# A nanobody against major sperm protein

This site on major sperm protein from Clostridium botulinum poses a mixed chemical problem. Its strands display hydrophobic side chains close to lysines and an arginine, so a binder must cover greasy surface while giving charged and polar groups partners to replace water.

Target sequence: MFNYCCQYCAQYCKNFFGTVGGGTYIEIINKTHLPIYFIVQYTLDVRTFTKKTSVFGYGKSGKIQFSQGSKNVCFNVLDNSTTPPKLITNVTLPVTKRSCYNLMPTSGRPQLVEFSC

Starting nanobody: EVQLVESGGGVVQPGGSLRLSCAASGFTLSSYDMYWYRQAAGIERELIASIFDTGFTLYVKSVKGRFTISRDNSENTMYLQMNSLRAEDTGLYYCAKAPPWDDDDDDERDTDPDYWGQGTLVTVSS

Every structure and binding verdict here comes from computation rather than experiment. Numbering is sequential along each chain, not by an antibody scheme.

Initially, the binder's CDR2 loop lays Phe52 and Phe56 against target Ile39, while binder Asp33, Asp53, Glu108 and Asp112 pair with positive charges. Each step mutates the incumbent, the best binder design so far, which is replaced only when a variant outranks it.

## CDR2 and its neighbours

Does p.Phe56Met/p.Leu58Ile/p.Asp107Thr do anything to predicted binding? Yes, it weakens it. Binder Phe56 had covered target Ile39, Leu78, Pro85 and Leu87, and the variant finds no reliable placement. Losing the ring may matter, but the three mutations cannot be separated.

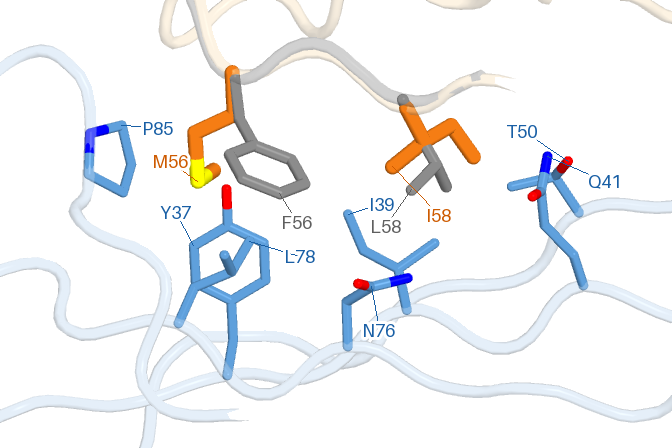
p.Phe56Met/p.Leu58Ile overlaid on the earlier pose near target Ile39 and Gln41, with old side chains gray, new ones orange and target residues blue. The close-ups each come from a single predicted structure, whose polar contacts are dashed; the text counts only contacts that most of the models share.

Is p.Thr54Asp/p.Leu58Ile predicted to bind worse than the incumbent? No, far better, and both mutations carry forward. The pose shifts, with binder Asp54 keeping threonine's hydrogen bond to target Tyr37 and contact with Pro85. Leucine at binder position 58 met only target Gln41, whereas isoleucine also reaches Tyr4 and Ile39, suggesting that its branching fits better.

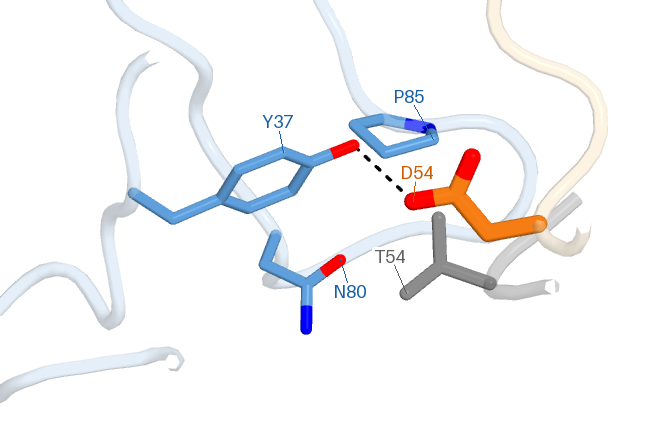
p.Thr54Asp beside target Tyr37, Asn80 and Pro85.

Does p.Tyr35Gln gain or lose affinity? It loses predicted affinity. In CDR1, the tyrosine rests on target Thr50, while glutamine finds no lasting partner. Binder Phe52 gains target Lys52, but contacts with target Val46, Thr48 and Ile39 are lost, so the ring may help seat the nanobody.

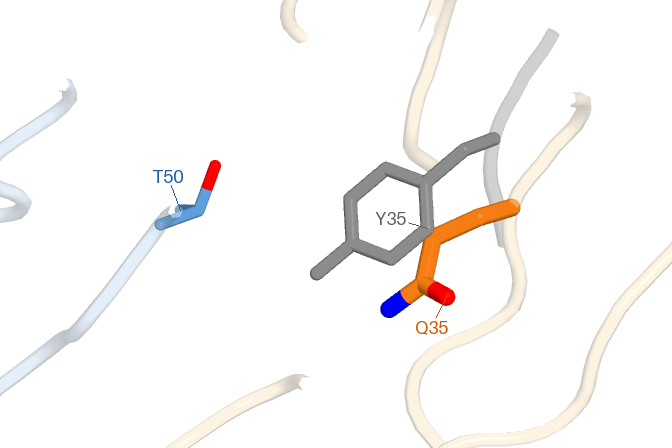
p.Tyr35Gln beside target Thr50.

If p.Ile58Val were the only difference from the incumbent, would binding stay the same? No, it is predicted to fall sharply. No dependable pose remains. Valine keeps isoleucine's branching but is a carbon smaller, probably too short to span target Tyr4, Ile39 and Gln41.

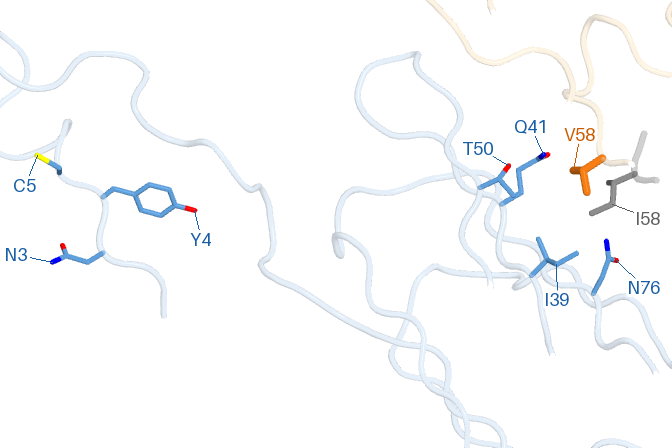
p.Ile58Val near target Tyr4, Ile39 and Gln41.

Where does p.Ile58Leu belong: stronger binder, weaker binder or no change? Weaker, by prediction. Leucine only grazes target Ile39, Gln41 and Asn76, and binder Trp101 leaves target Thr53. Since leucine and isoleucine are isomers, shape appears to matter as well as size.

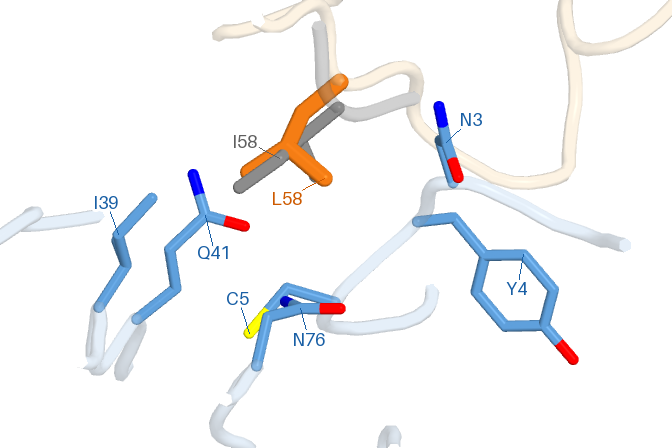
p.Ile58Leu near target Ile39, Gln41 and Asn76.

Does p.Ile58Leu/p.Asp110Leu affect binding at all? Yes, modelled binding weakens. Binder Leu58 trades isoleucine's partners for target Asn3, while binder Leu110 merely brushes target Phe49. The mutation at 58 is unfavorable alone, so the effect at 110 is unclear.

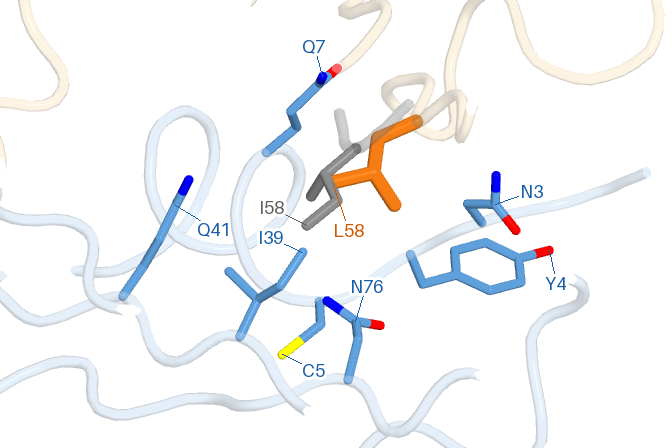
p.Ile58Leu near target Asn3, Tyr4 and Ile39.

Is p.Gly55Ser a worse binder than the incumbent? Yes, it is predicted to be. Both residues only skim target Pro84, but neighbouring binder Phe56 loses target Pro85. Glycine may allow a backbone turn that positions this ring.

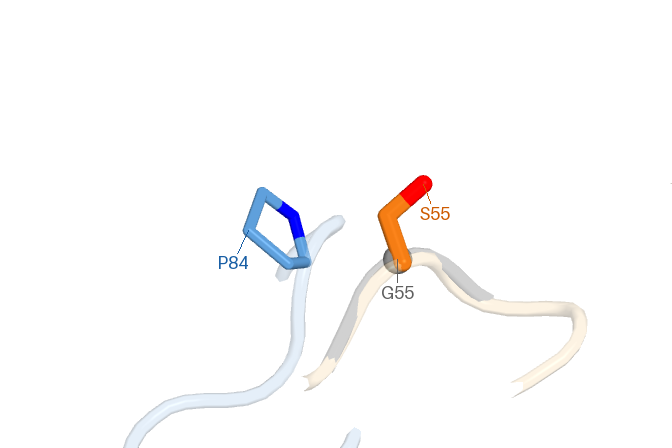
p.Gly55Ser beside target Pro84.

Does p.Asp54Asn/p.Asp107Glu gain or lose affinity? It loses heavily in the prediction. Binder Asn54 retains target Tyr37 and Pro85, and binder Glu107 has no stable partner. Binder Asp53 loses its salt bridge to target Lys52, although binder Asp112 gains one to target Arg47. Reduced negative charge on CDR2 could contribute, but neither mutation is isolated.

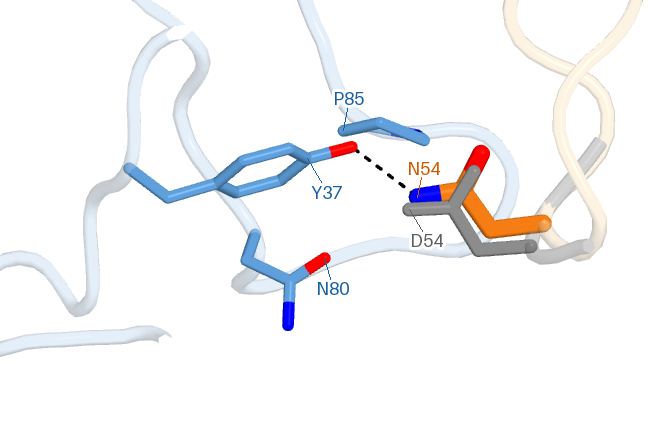
p.Asp54Asn beside target Tyr37 and Pro85.

With only p.Ser50Arg/p.Phe56Tyr changed, would binding stay the same? No, computed binding drops steeply. The variant has no convincing placement. Binder Ser50 had hydrogen-bonded to target Gln41, where arginine may be too bulky, and tyrosine brings a hydroxyl to a largely hydrophobic patch. Either could be responsible.

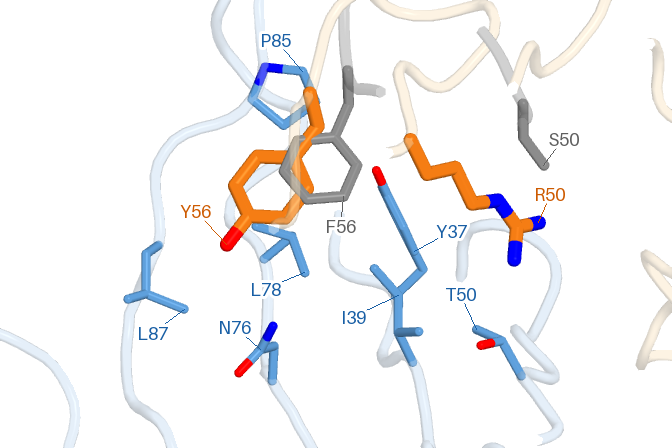
p.Ser50Arg/p.Phe56Tyr near target Ile39, Leu78 and Pro85.

Is p.Asp54Tyr/p.Phe56Asn stronger, weaker or unchanged? Far weaker, as modelled. No pose is trustworthy. Plausibly, tyrosine crowds the hydrogen-bonding spot at target Tyr37, or small, polar asparagine cannot cover target Leu78 and Leu87.

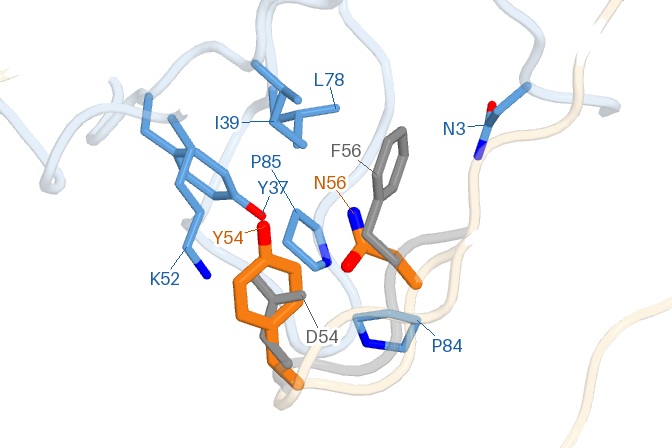
p.Asp54Tyr/p.Phe56Asn overlaid on the earlier pose near target Tyr37, Leu78 and Pro85.

Does p.Asp33Gln/p.Phe52Leu/p.Tyr59Phe alter binding? Yes, it greatly weakens predicted binding. The variant does not settle reliably on the target. It lacks a charge that paired with target Lys52 and the ring that covered target Ile39 and Thr50. These seem likelier causes than the change at peripheral binder Tyr59, though none is tested alone.

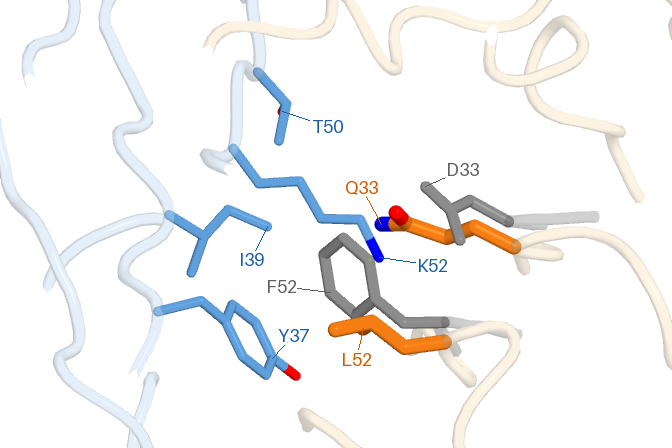
p.Asp33Gln/p.Phe52Leu near target Ile39, Thr50 and Lys52.

Is p.Asp54Thr/p.Ile58Leu/p.Asp110Leu worse than the incumbent? Yes, its predicted binding is far worse. Binder Thr54 still hydrogen-bonds to target Tyr37, binder Leu58 meets target Asn3 and Ile39, and binder Leu110 holds nothing. The two leucines cost less without the threonine, which suggests that Asp54 helps, although its contacts do not show why.

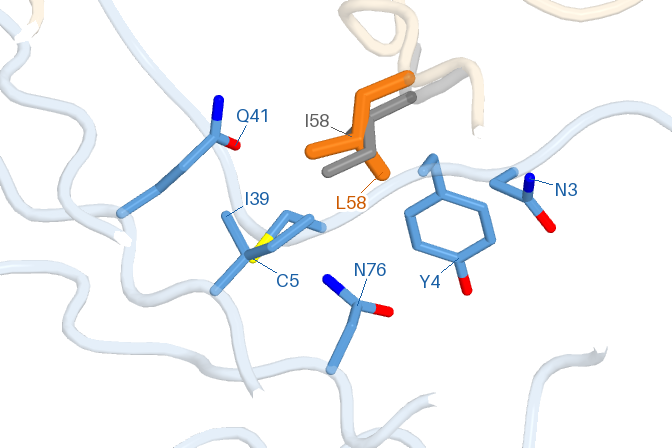
p.Ile58Leu near target Asn3, Ile39 and Gln41.

## CDR3 and the target's strands

Does p.Arg109Glu gain or lose affinity? It gains predicted affinity and becomes the incumbent. Neither residue makes much contact, but an acid probably suits nearby target Lys51 and Lys52 better than another positive charge. The pose shifts: binder Asp110 gains target Tyr42 and Phe49, while binder Thr111 loses its hydrogen bond to the target Thr50 backbone.

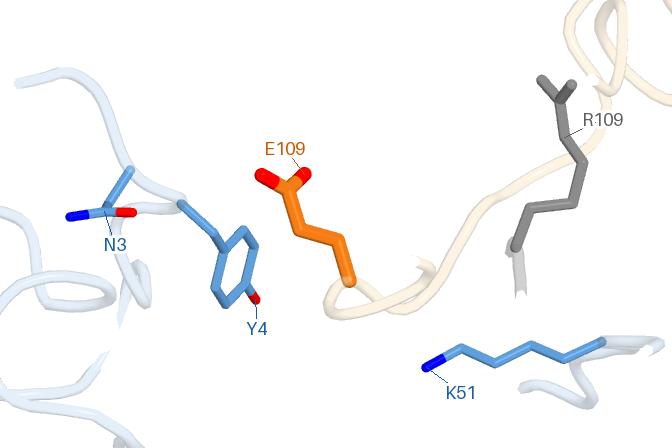
p.Arg109Glu near target Lys51, with the old binder overlaid on the new pose.

If p.Asp110Ser were the sole change, would binding hold steady? No, it is expected to decrease. Serine gives up the hydrogen bond to target Tyr42 and the packing against Phe49, only skirting target Thr50 and Lys51. In the shifted pose, binder Glu108 gains a salt bridge to target Lys51, apparently too little compensation.

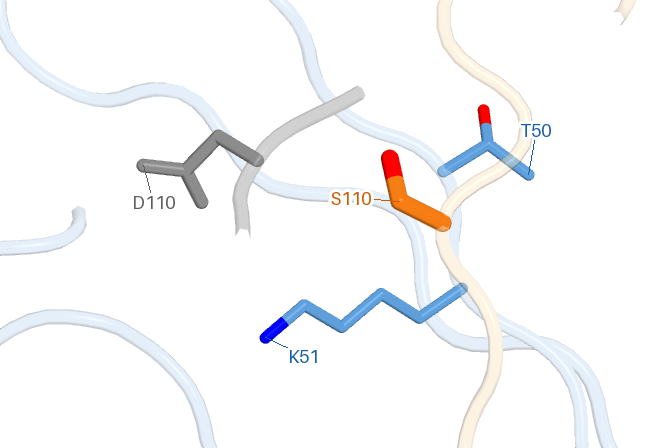
p.Asp110Ser near target Thr50 and Lys51, with the old binder overlaid on the new pose.

## CDR2 opposite target Gln41

Which describes p.Ser50Thr: stronger, weaker or no change? Much weaker predicted binding. Serine's hydrogen bond to target Gln41 disappears and the pose moves, costing binder Tyr35, Tyr37 and Asp110 contacts too. Threonine also has a hydroxyl, so its extra methyl probably lacks room, consistent with the earlier arginine variant.

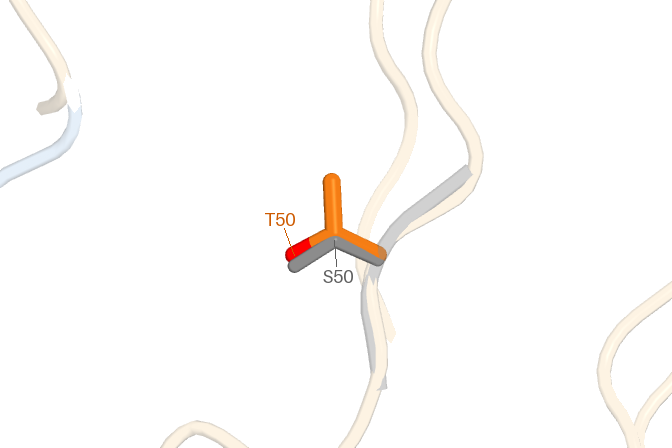
p.Ser50Thr, with the old binder overlaid on the new pose.

## Around the target's lysines

Does p.Asp107Glu/p.Asp110Asn/p.Asp112Thr do anything to binding? Yes, it strengthens predicted binding, and all three carry forward. Binder position 112 exchanges its salt bridge with target Arg47 for packing against target Phe49 and hydrogen bonds to the Thr50 backbone. Binder Asn110 now leans on target Lys51, which also pairs with binder Glu108, while binder Glu107 stays marginal. Better backbone pairing may outweigh the contacts lost by binder Tyr37 and Trp101, but no single mutation can be credited.

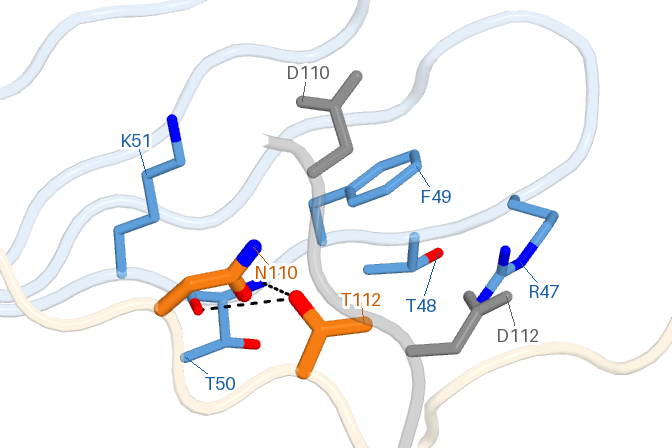
p.Asp110Asn/p.Asp112Thr along target Arg47 to Lys51, with the old binder overlaid on the new pose.

Is p.Tyr35Thr/p.Asp53Tyr/p.Glu108Ala worse at binding than the incumbent? Yes, far worse by prediction. No credible pose emerges. The mutations remove a ring from target Thr50 and acids from target Lys52 and Lys51, and their shares of the loss are unknown.

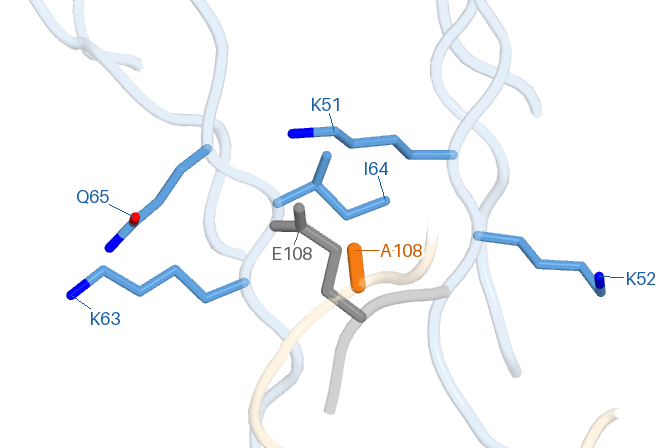
p.Glu108Ala near target Lys51, Ile64 and Gln65.

## The whole interface

The best design carries p.Thr54Asp/p.Leu58Ile/p.Asp107Glu/p.Arg109Glu/p.Asp110Asn/p.Asp112Thr. It is predicted to bind far better than the start, with a confidently modelled interface.

Final sequence: EVQLVESGGGVVQPGGSLRLSCAASGFTLSSYDMYWYRQAAGIERELIASIFDDGFTIYVKSVKGRFTISRDNSENTMYLQMNSLRAEDTGLYYCAKAPPWDDDDDEEENTTPDYWGQGTLVTVSS

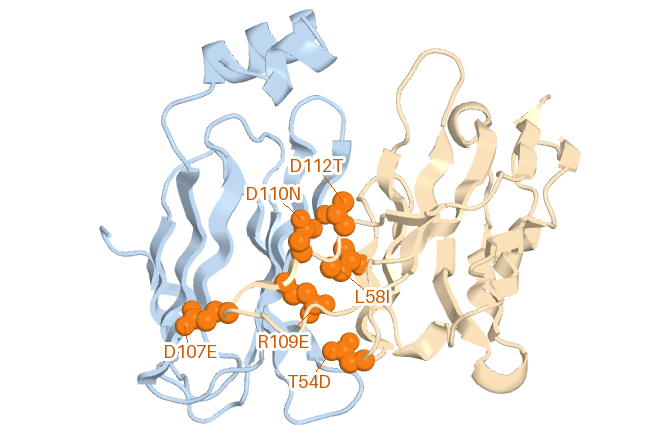
The final complex, with the target pale blue, the binder pale orange and mutated side chains as orange spheres.

The predictions favor a closely fitted CDR2 on the target's hydrophobic patch: aromatic rings at binder positions 52 and 56, isoleucine at 58, small Ser50 and Gly55, and Asp54 bonding to target Tyr37. Binder Tyr35 supports this arrangement from CDR1. Single mutations back the choices at 35, 50, 55 and 58, whereas the case for the phenylalanines rests on contacts and combined changes.

Around target Lys51 and Lys52, they favor acids at binder positions 33, 53, 108 and 109. Not every position needs a charge, since neutral binder Asn110, Thr111 and Thr112 lie along the target strand, the threonines pairing with its backbone.

They argue against leucine or valine at binder position 58, added bulk at 50 or 55, loss of the ring at 35, arginine at 109, and a lone switch to serine at 110.